Designing a minibinder against a DUF937 domain-containing protein

This site mixes exposed aromatic rings with glutamates and lysines, so a binder must cover oily patches while accommodating charges of both signs. The target is a DUF937 domain-containing protein, and the binder has 63 residues and meets it with two helices.

Target sequence: MFEKLFMLVKNNAGTAVIDNPAIPVKYHEAVINEASSSIIEVLKNQLETGKVKDLIKFFQFSGIYNNSLVTSIINKFANKLNNFYGIEPASAMLAANSLITPVMEELVKESKDAKNTDFGLSNFISKLSGNRTDMSGLVNQMMVA

Starting binder: DVMRLFDAREAVFRAFDRTKRRLDAADDDGDDDEAARLRRRLEFYKRASLRLLRMIQREARGQ

Predicted complex (target, then binder):
């Protein structure tokens, strides 16, 4: 499951990272992996702080209730670009916006595809929780219609 | 377990953030010896964070 997220990010990294002169070539692979890590870290934190409903609302109603989750991911990634890779803050924010937004849109789309069990919302949330609690029943109740 | 690697990395981020705030304070106070010490500590946490990222990436690829 996480391997496919890493590949999804890599497939969207052309303009934001590979063709971005603000991102040194020596850091391209690490920066792409950092974006994937930032997505997982923020989503994991939502589960750990009891904000499962906000996470489900994002996947069901993307863009309806403000993109605060996406903004959190963008800010976390941009902060890492500056602090760990020395990228100027404005350039870091531009790169983060350019990469994270389309990745999250595609992730939501993939999570709704019935044939793609790797990104099924119940499975994704279970993996993020470390399989410590079966969240699939709760998630399905929140998603029902 | 990849989620344990994420937990470890989060602990390193928290230590980095605390140390960064202490560095800002040391710079404001003009305490050059403390600032130099804290910069070395930040570099250590940065390296640790990047090693954990490489481990996460390998684990996520199912290797």
């Amino acid at each position: 499951m996480f391997e496919k997220l890493f590949m999804l990010v890599k497939n969207n990294a052309g303009t934001a990272v590979i063709d971005n002169p603000a991102i040194p070539v020596k850091y391209h692979e690490a920066v792409i992996n950092e974006a994937s890590s930032s997505i997982i870290e923020v989503l994991k934190n939502q589960l750990e702080t009891g904000k499962v409903k906000d996470l489900i609302k994002f996947f069901q109603f993307s863009g309806i209730y403000n993109n605060s989750l996406v903004t959190s991911i963008i800010n976390k990634f941009a902060n890492k670009l500056n602090n760990f890779y020395g990228i100027e803050p404005a350039s870091a924010m531009l790169a983060a916006n350019s990469l994270i937004t389309p990745v999250m849109e595609e992730l939501v789309k993939e999570s709704k595809d019935a044939k793609n069990t790797d990104f099924g919302l119940s499975n994704f949330i279970s993996k993020l929780s470390g399989n410590r609690t079966d969240m699939s029943g709760l998630v399905n109740q929140m998603m029902v219609a | 377990d990849v989620m344990r690697l994420f937990d470890a990395r989060e602990a390193v981020f928290r230590a980095f953030d605390r140390t960064k705030r202490r560095l800002d304070a040391a710079d404001d106070d003009g305490d050059d010896d403390e600032a130099a010490r804290l910069r070395r500590r930040l570099e250590f946490y940065k390296r640790a964070s990047l090693r954990l990222l490489r481990m996460i990436q390998r684990e996520a690829r199912g290797q």

All structures and binding effects here come from prediction, not measurement. Each round alters the incumbent, the best design so far, and substitutions carry forward only where stated. Residues belong to the binder unless introduced as the target's.

Round 1. Q: R9 forms salt bridges with target E34 and E41 and hydrogen-bonds to target S37; F16 rests on target N83 and F84. Is R9K/F16Y a gain, a loss or neutral for binding? A: A predicted loss. No reliable binding pose emerges, and neither substitution can be blamed alone.

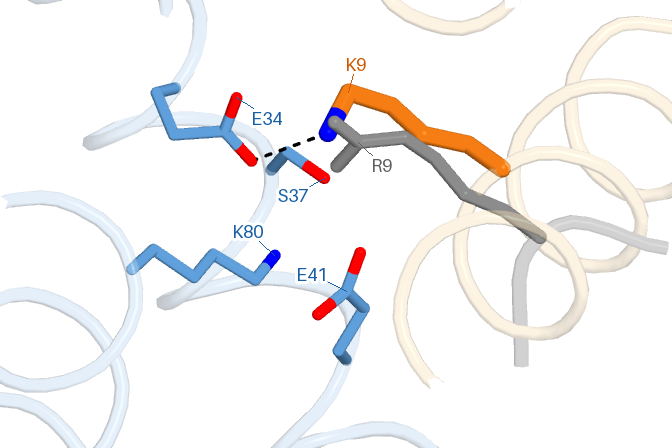
R9K near target E34, S37, E41 and K80, with the old side chain gray, the new orange and target residues blue. The close-ups each come from a single predicted structure, whose polar contacts are dashed; the discussion ignores those that don't recur across predictions.

Round 2. Q: E10 pairs with target K76, K46 contacts target F84, and Q57 meets target F6 and N33. True or false: E10W/K46L/Q57W binds less well than the incumbent. A: True, as modelled. W57 adds packing and hydrogen bonds and L46 keeps its partner, but W10 only grazes target K76. Losing that salt bridge and R9's hydrogen bond may outweigh the additions.

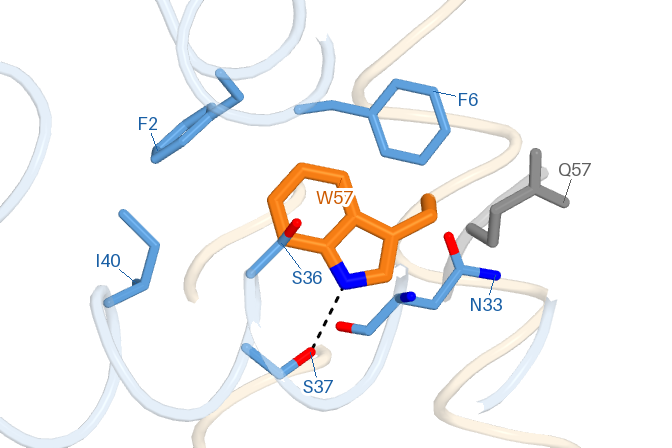
Q57W near target F2, F6, N33 and S37.

Round 3. Q: R9 bridges target E34 and E41, and K46 lies against target F84. If built, would R9A/K46R beat the incumbent at binding? A: Probably not; it is predicted to fall far short. Its placement is uncertain, but alanine cannot form salt bridges, a plausible cost.

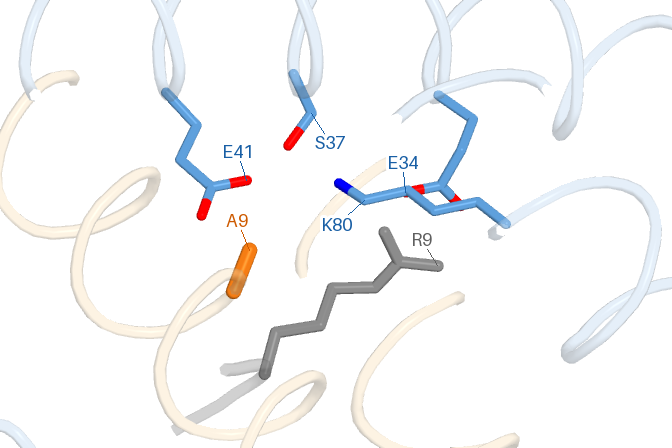
R9A near target E34, S37, E41 and K80.

Round 4. Q: D7 pairs with target K44, and L53 sits against target N33 and E34. What happens to binding with D7N/L53V? A: It is predicted to drop sharply. No dependable pose shows why, though the lost charge or valine's shorter reach could contribute.

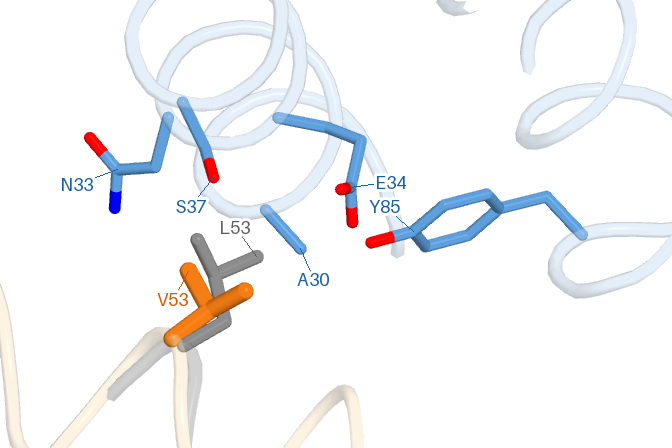
L53V overlaid on the earlier pose, near target A30, N33 and E34.

Round 5. Q: D7Y/L53Y replaces the same partners of target K44, N33 and E34 with aromatic rings. Gain, loss or neutral? A: A large predicted loss. The pose is again unresolved; the missing negative charge or added bulk may be responsible.

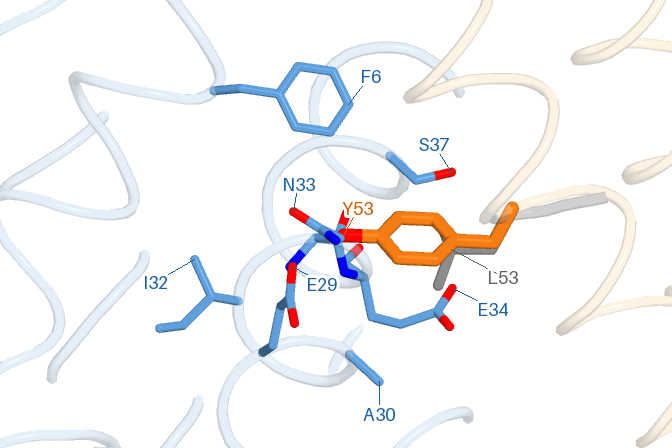
L53Y overlaid on the earlier pose, near target A30, N33 and E34.

Round 6. Q: S49 touches target F84, and A60 touches target F2 and F6. True or false: S49G/A60T weakens binding. A: True, by prediction. T60 keeps both partners, but G49 hardly reaches target F84, and R9 loses its bonds to target S37 and E41. Glycine may cost both packing and helix stability.

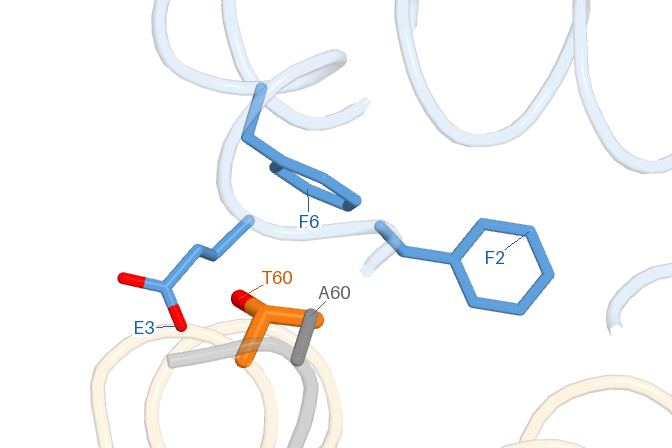
A60T near target F2, E3 and F6.

Round 7. Q: F16 and K46 both contact target F84, while A60 faces target F2 and F6. Would F16D/K46E/A60F outdo the incumbent? A: Probably not; computed binding is far weaker. With no trustworthy pose, acids beside an aromatic ring and crowding at position 60 remain possible explanations.

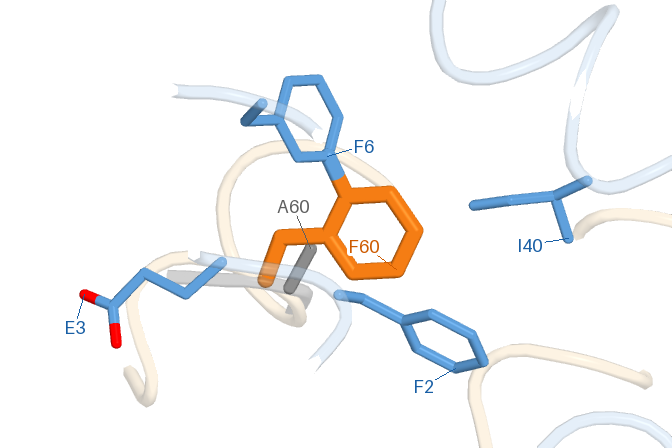
A60F near target F2, E3, F6 and I40.

Round 8. Q: A60 lies against target F2 and F6, and R61 brushes target E3. What happens to binding with A60V/R61K? A: It is expected to rise, and both substitutions carry forward. V60 adds contact with target E3, K61 still only brushes it, and Q57 gains hydrogen bonds to target E29 and N33. Valine plausibly fills the space better.

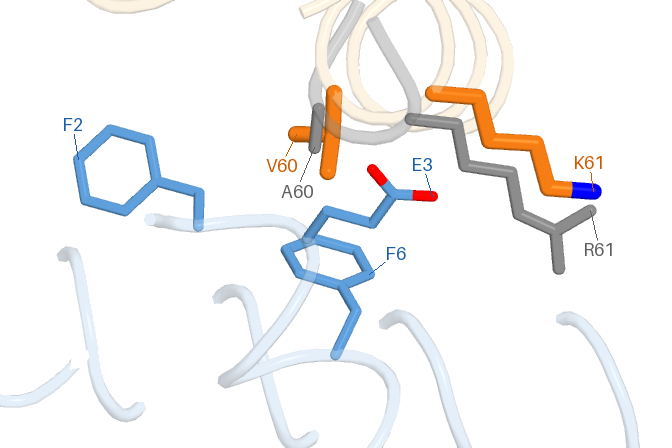
A60V/R61K near target F2, E3 and F6.

Round 9. Q: M3 contacts target F2, K44 and L128, D7 pairs with target K44, and F13 meets target K80 and F84. Label M3E/D7W/F13Y a gain, a loss or neutral. A: A large computed loss. No pose is convincing, though removing D7's charge is again a suspect.

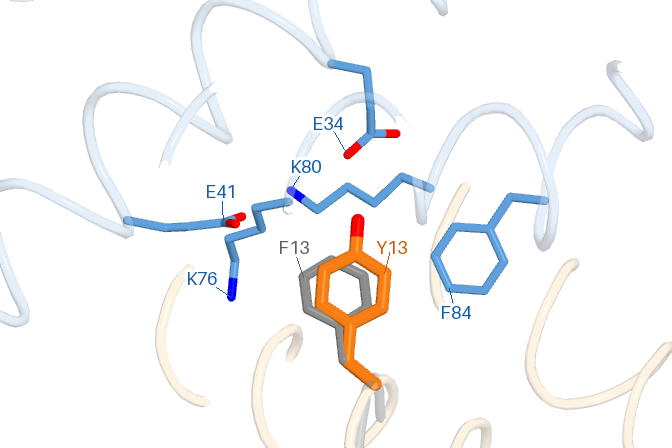
F13Y overlaid on the earlier pose, near target K80 and F84.

Round 10. Q: F16 covers target N83 and F84, and L53 covers target N33 and E34. True or false: F16E/L53I binds less well than the incumbent. A: True; it is predicted to bind far less well. The geometry is uncertain, but losing the ring or branching nearer the backbone could spoil packing.

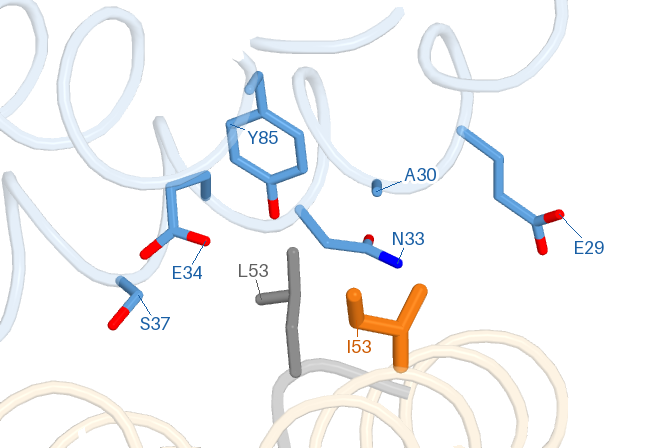
L53I near target A30, N33 and E34.

Round 11. Q: F6 contacts target S37, I40 and E41, F16 meets target N83 and F84, and D17 grazes target N83. Would F6Y/F16H/D17S beat the incumbent? A: Probably not; modelled binding falls short. H16 keeps its partners, Y6 loses target E41, and S17 makes no lasting contact. L53 and V60 also shed contacts, suggesting a looser fit.

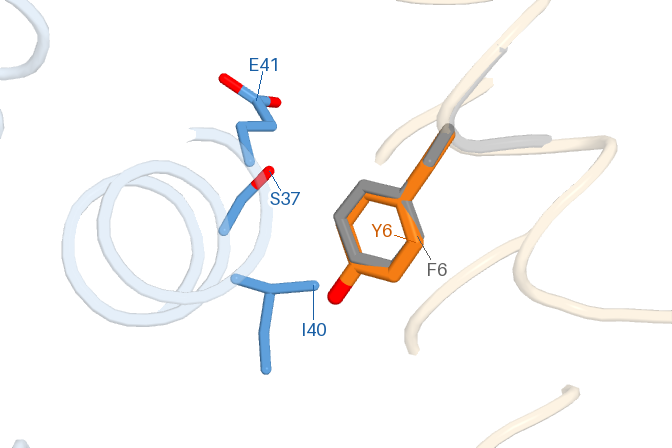
F6Y near target S37, I40 and E41.

Round 12. Q: R9 bridges target E34 and E41, and L50 leans on target Y85. What happens to binding with R9K/L50R? A: Predicted binding goes up, making this the incumbent. K9 keeps both bridges, while R50 retains the packing and hydrogen-bonds to the backbone of target F84. That bond may explain the gain, and lysine's acceptance here casts suspicion on F16Y in round 1.

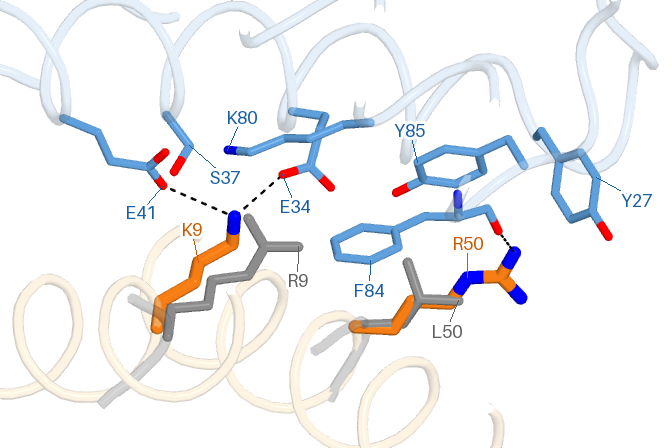
R9K/L50R near target E34, E41, F84 and Y85.

Round 13. Q: E10 pairs with target K76, and F13 rests against target K76, K80 and F84. Is E10D/F13D a gain, a loss or neutral? A: A predicted gain, and both are kept. D10 preserves its salt bridge, and D13 forms one with target K80 while still touching target F84. This pairing may offset nearby target acids and K9's lost bridge to target E41.

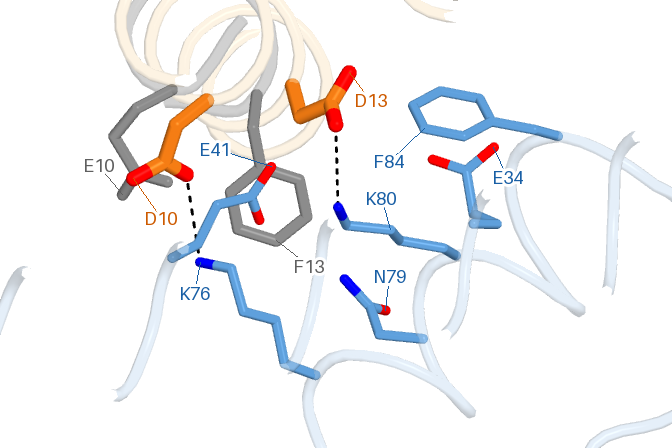
E10D/F13D near target E41, K76, K80 and F84.

Round 14. Q: The binder's F6 contacts target F2, F6, S37 and I40, and Q57 hydrogen-bonds to target E29 and N33. True or false: F6Q/Q57V weakens binding. A: True, and greatly, in the prediction. No reliable pose emerges. Valine's side chain cannot hydrogen-bond, which may matter, but the two effects are not separated.

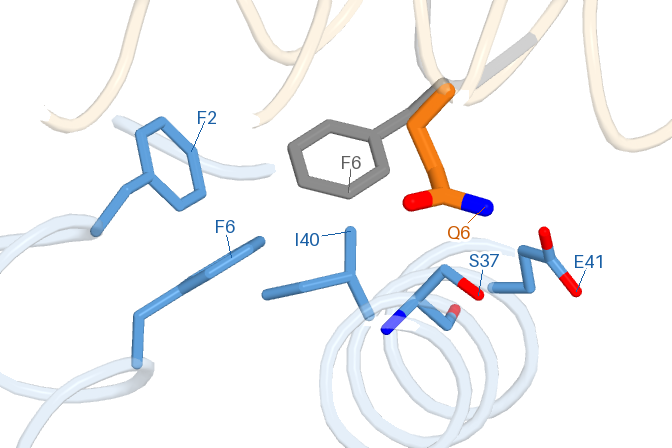
F6Q overlaid on the earlier pose, near target F2, F6, S37 and I40.

Round 15. Q: M3 nestles against target F2, K44 and L128, and D10 pairs with target K76. If built, would M3R/D10H beat the incumbent? A: Probably not; predicted binding is about even, so the incumbent stays. R3 shifts to target G130, while H10 hydrogen-bonds to target S37 and K44, perhaps balancing the lost contacts.

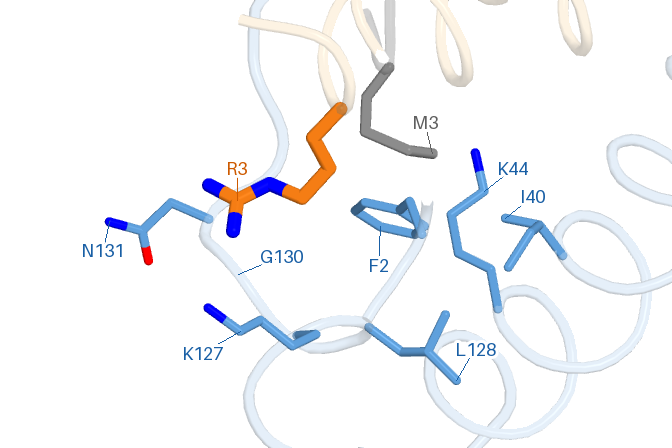
M3R near target F2, K44, L128 and G130.

Round 16. Q: S49 touches target F84, and V60 meets target F2, E3 and F6. What happens to binding with S49G/V60I? A: It is expected to fall steeply. I60 keeps those partners, but G49 loses its contact and D10 its salt bridge. Glycine, shared with round 6, is a plausible but unisolated cause.

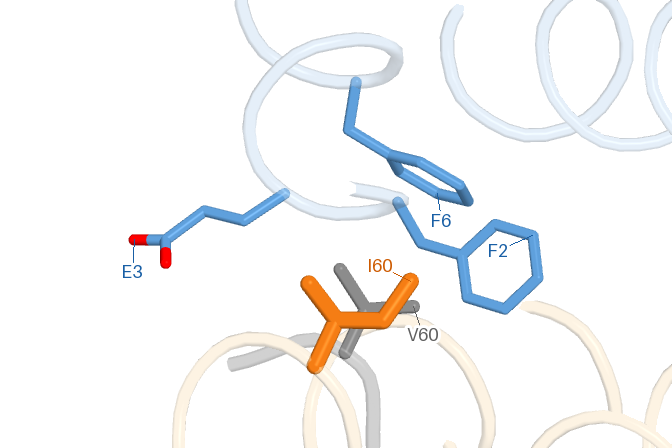
V60I near target F2, E3 and F6.

Round 17. Q: D10 and D13 pair with target K76 and K80, respectively. Label D10E/D13L a gain, a loss or neutral. A: Neutral as computed, so neither is kept. E10 holds its bridge, L13 lies against target K80 and F84, and K9 regains target E41. Hydrophobic packing can apparently stand in for charge pairing here.

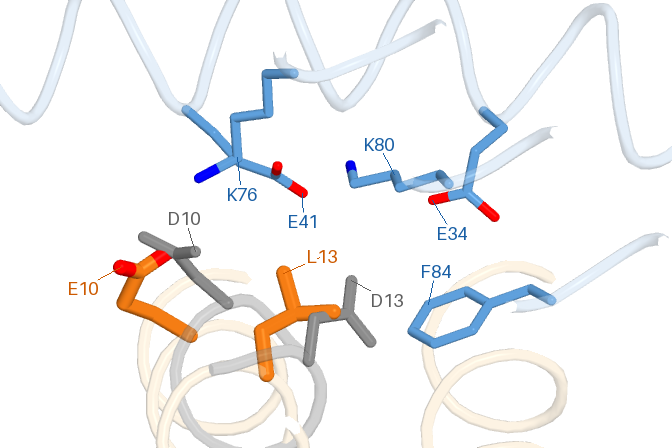
D10E/D13L near target E41, K76, K80 and F84.

Round 18. Q: R50 hydrogen-bonds to the backbone of target F84, and V60 contacts target F2, E3 and F6. True or false: R50F/V60D binds less well than the incumbent. A: True, as predicted. F50 rests on target F84 and Y85 without that bond. D60 loses target F2 and brings negative charge beside target E3, so either substitution could hurt.

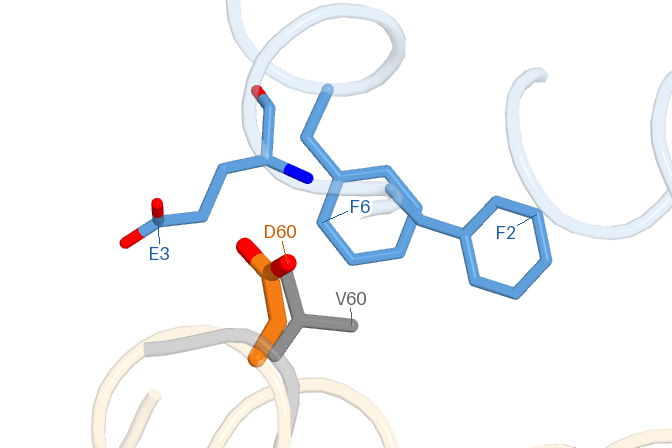
V60D near target F2, E3 and F6.

Round 19. Q: The binder's F6 touches target F2, F6, S37 and I40, while A48 and R54 have no consistent target partners. Would F6Q/A48K/R54A beat the incumbent? A: Most likely, yes; predicted binding improves, and all three are kept. Q6 hydrogen-bonds to the side chain and backbone of target S37, K48 reaches target M142, and D10 switches from target K76 to target K44. These contacts may share the credit, and Q57V becomes the likelier culprit in round 14.

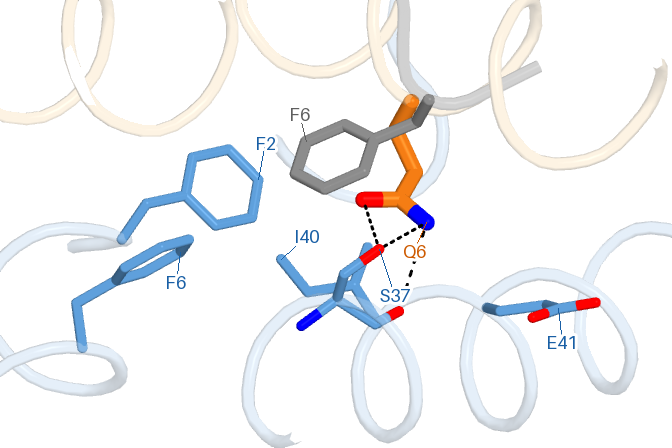
F6Q near target F2, F6, S37 and I40.

The round 19 design is the best overall, with a confidently modelled interface and far better predicted binding than the start.

Final binder: DVMRLQDAKDAVDRAFDRTKRRLDAADDDGDDDEAARLRRRLEFYKRKSRRLLAMIQREVKGQ

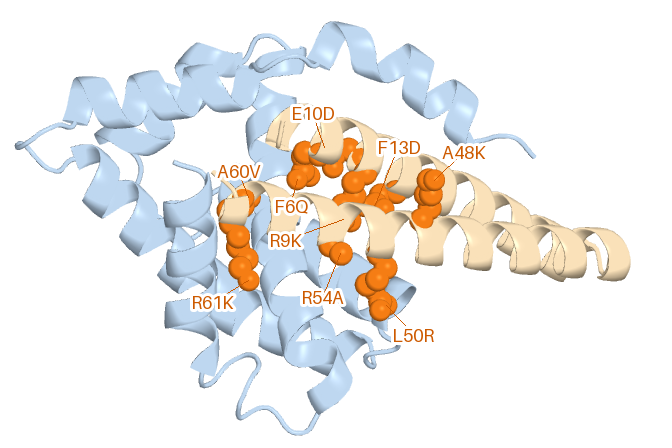
The final complex, with the target pale blue, the binder pale orange and side chains that differ from the start as orange spheres.

The predictions favor covering both of the target's aromatic patches. V2, M3 and a compact, nonpolar V60 gather around target F2, while F16, K46 and S49 surround target F84 and R50 bonds to its backbone. Between the patches, they favor L53 and Q57 against target N33, a hydrogen-bonding Q6 at target S37, and complementary charges: K9 for target E34, and D7 and D10 for target K44. Position 13 accepts either aspartate or leucine beside target K80.

The predictions disfavor variants that remove the charge at 7 or 9, replace F16, L53 or Q57, put glycine at 49, or place a bulky or acidic residue at 60. Because substitutions always come in groups here, each of these single-position preferences is an inference.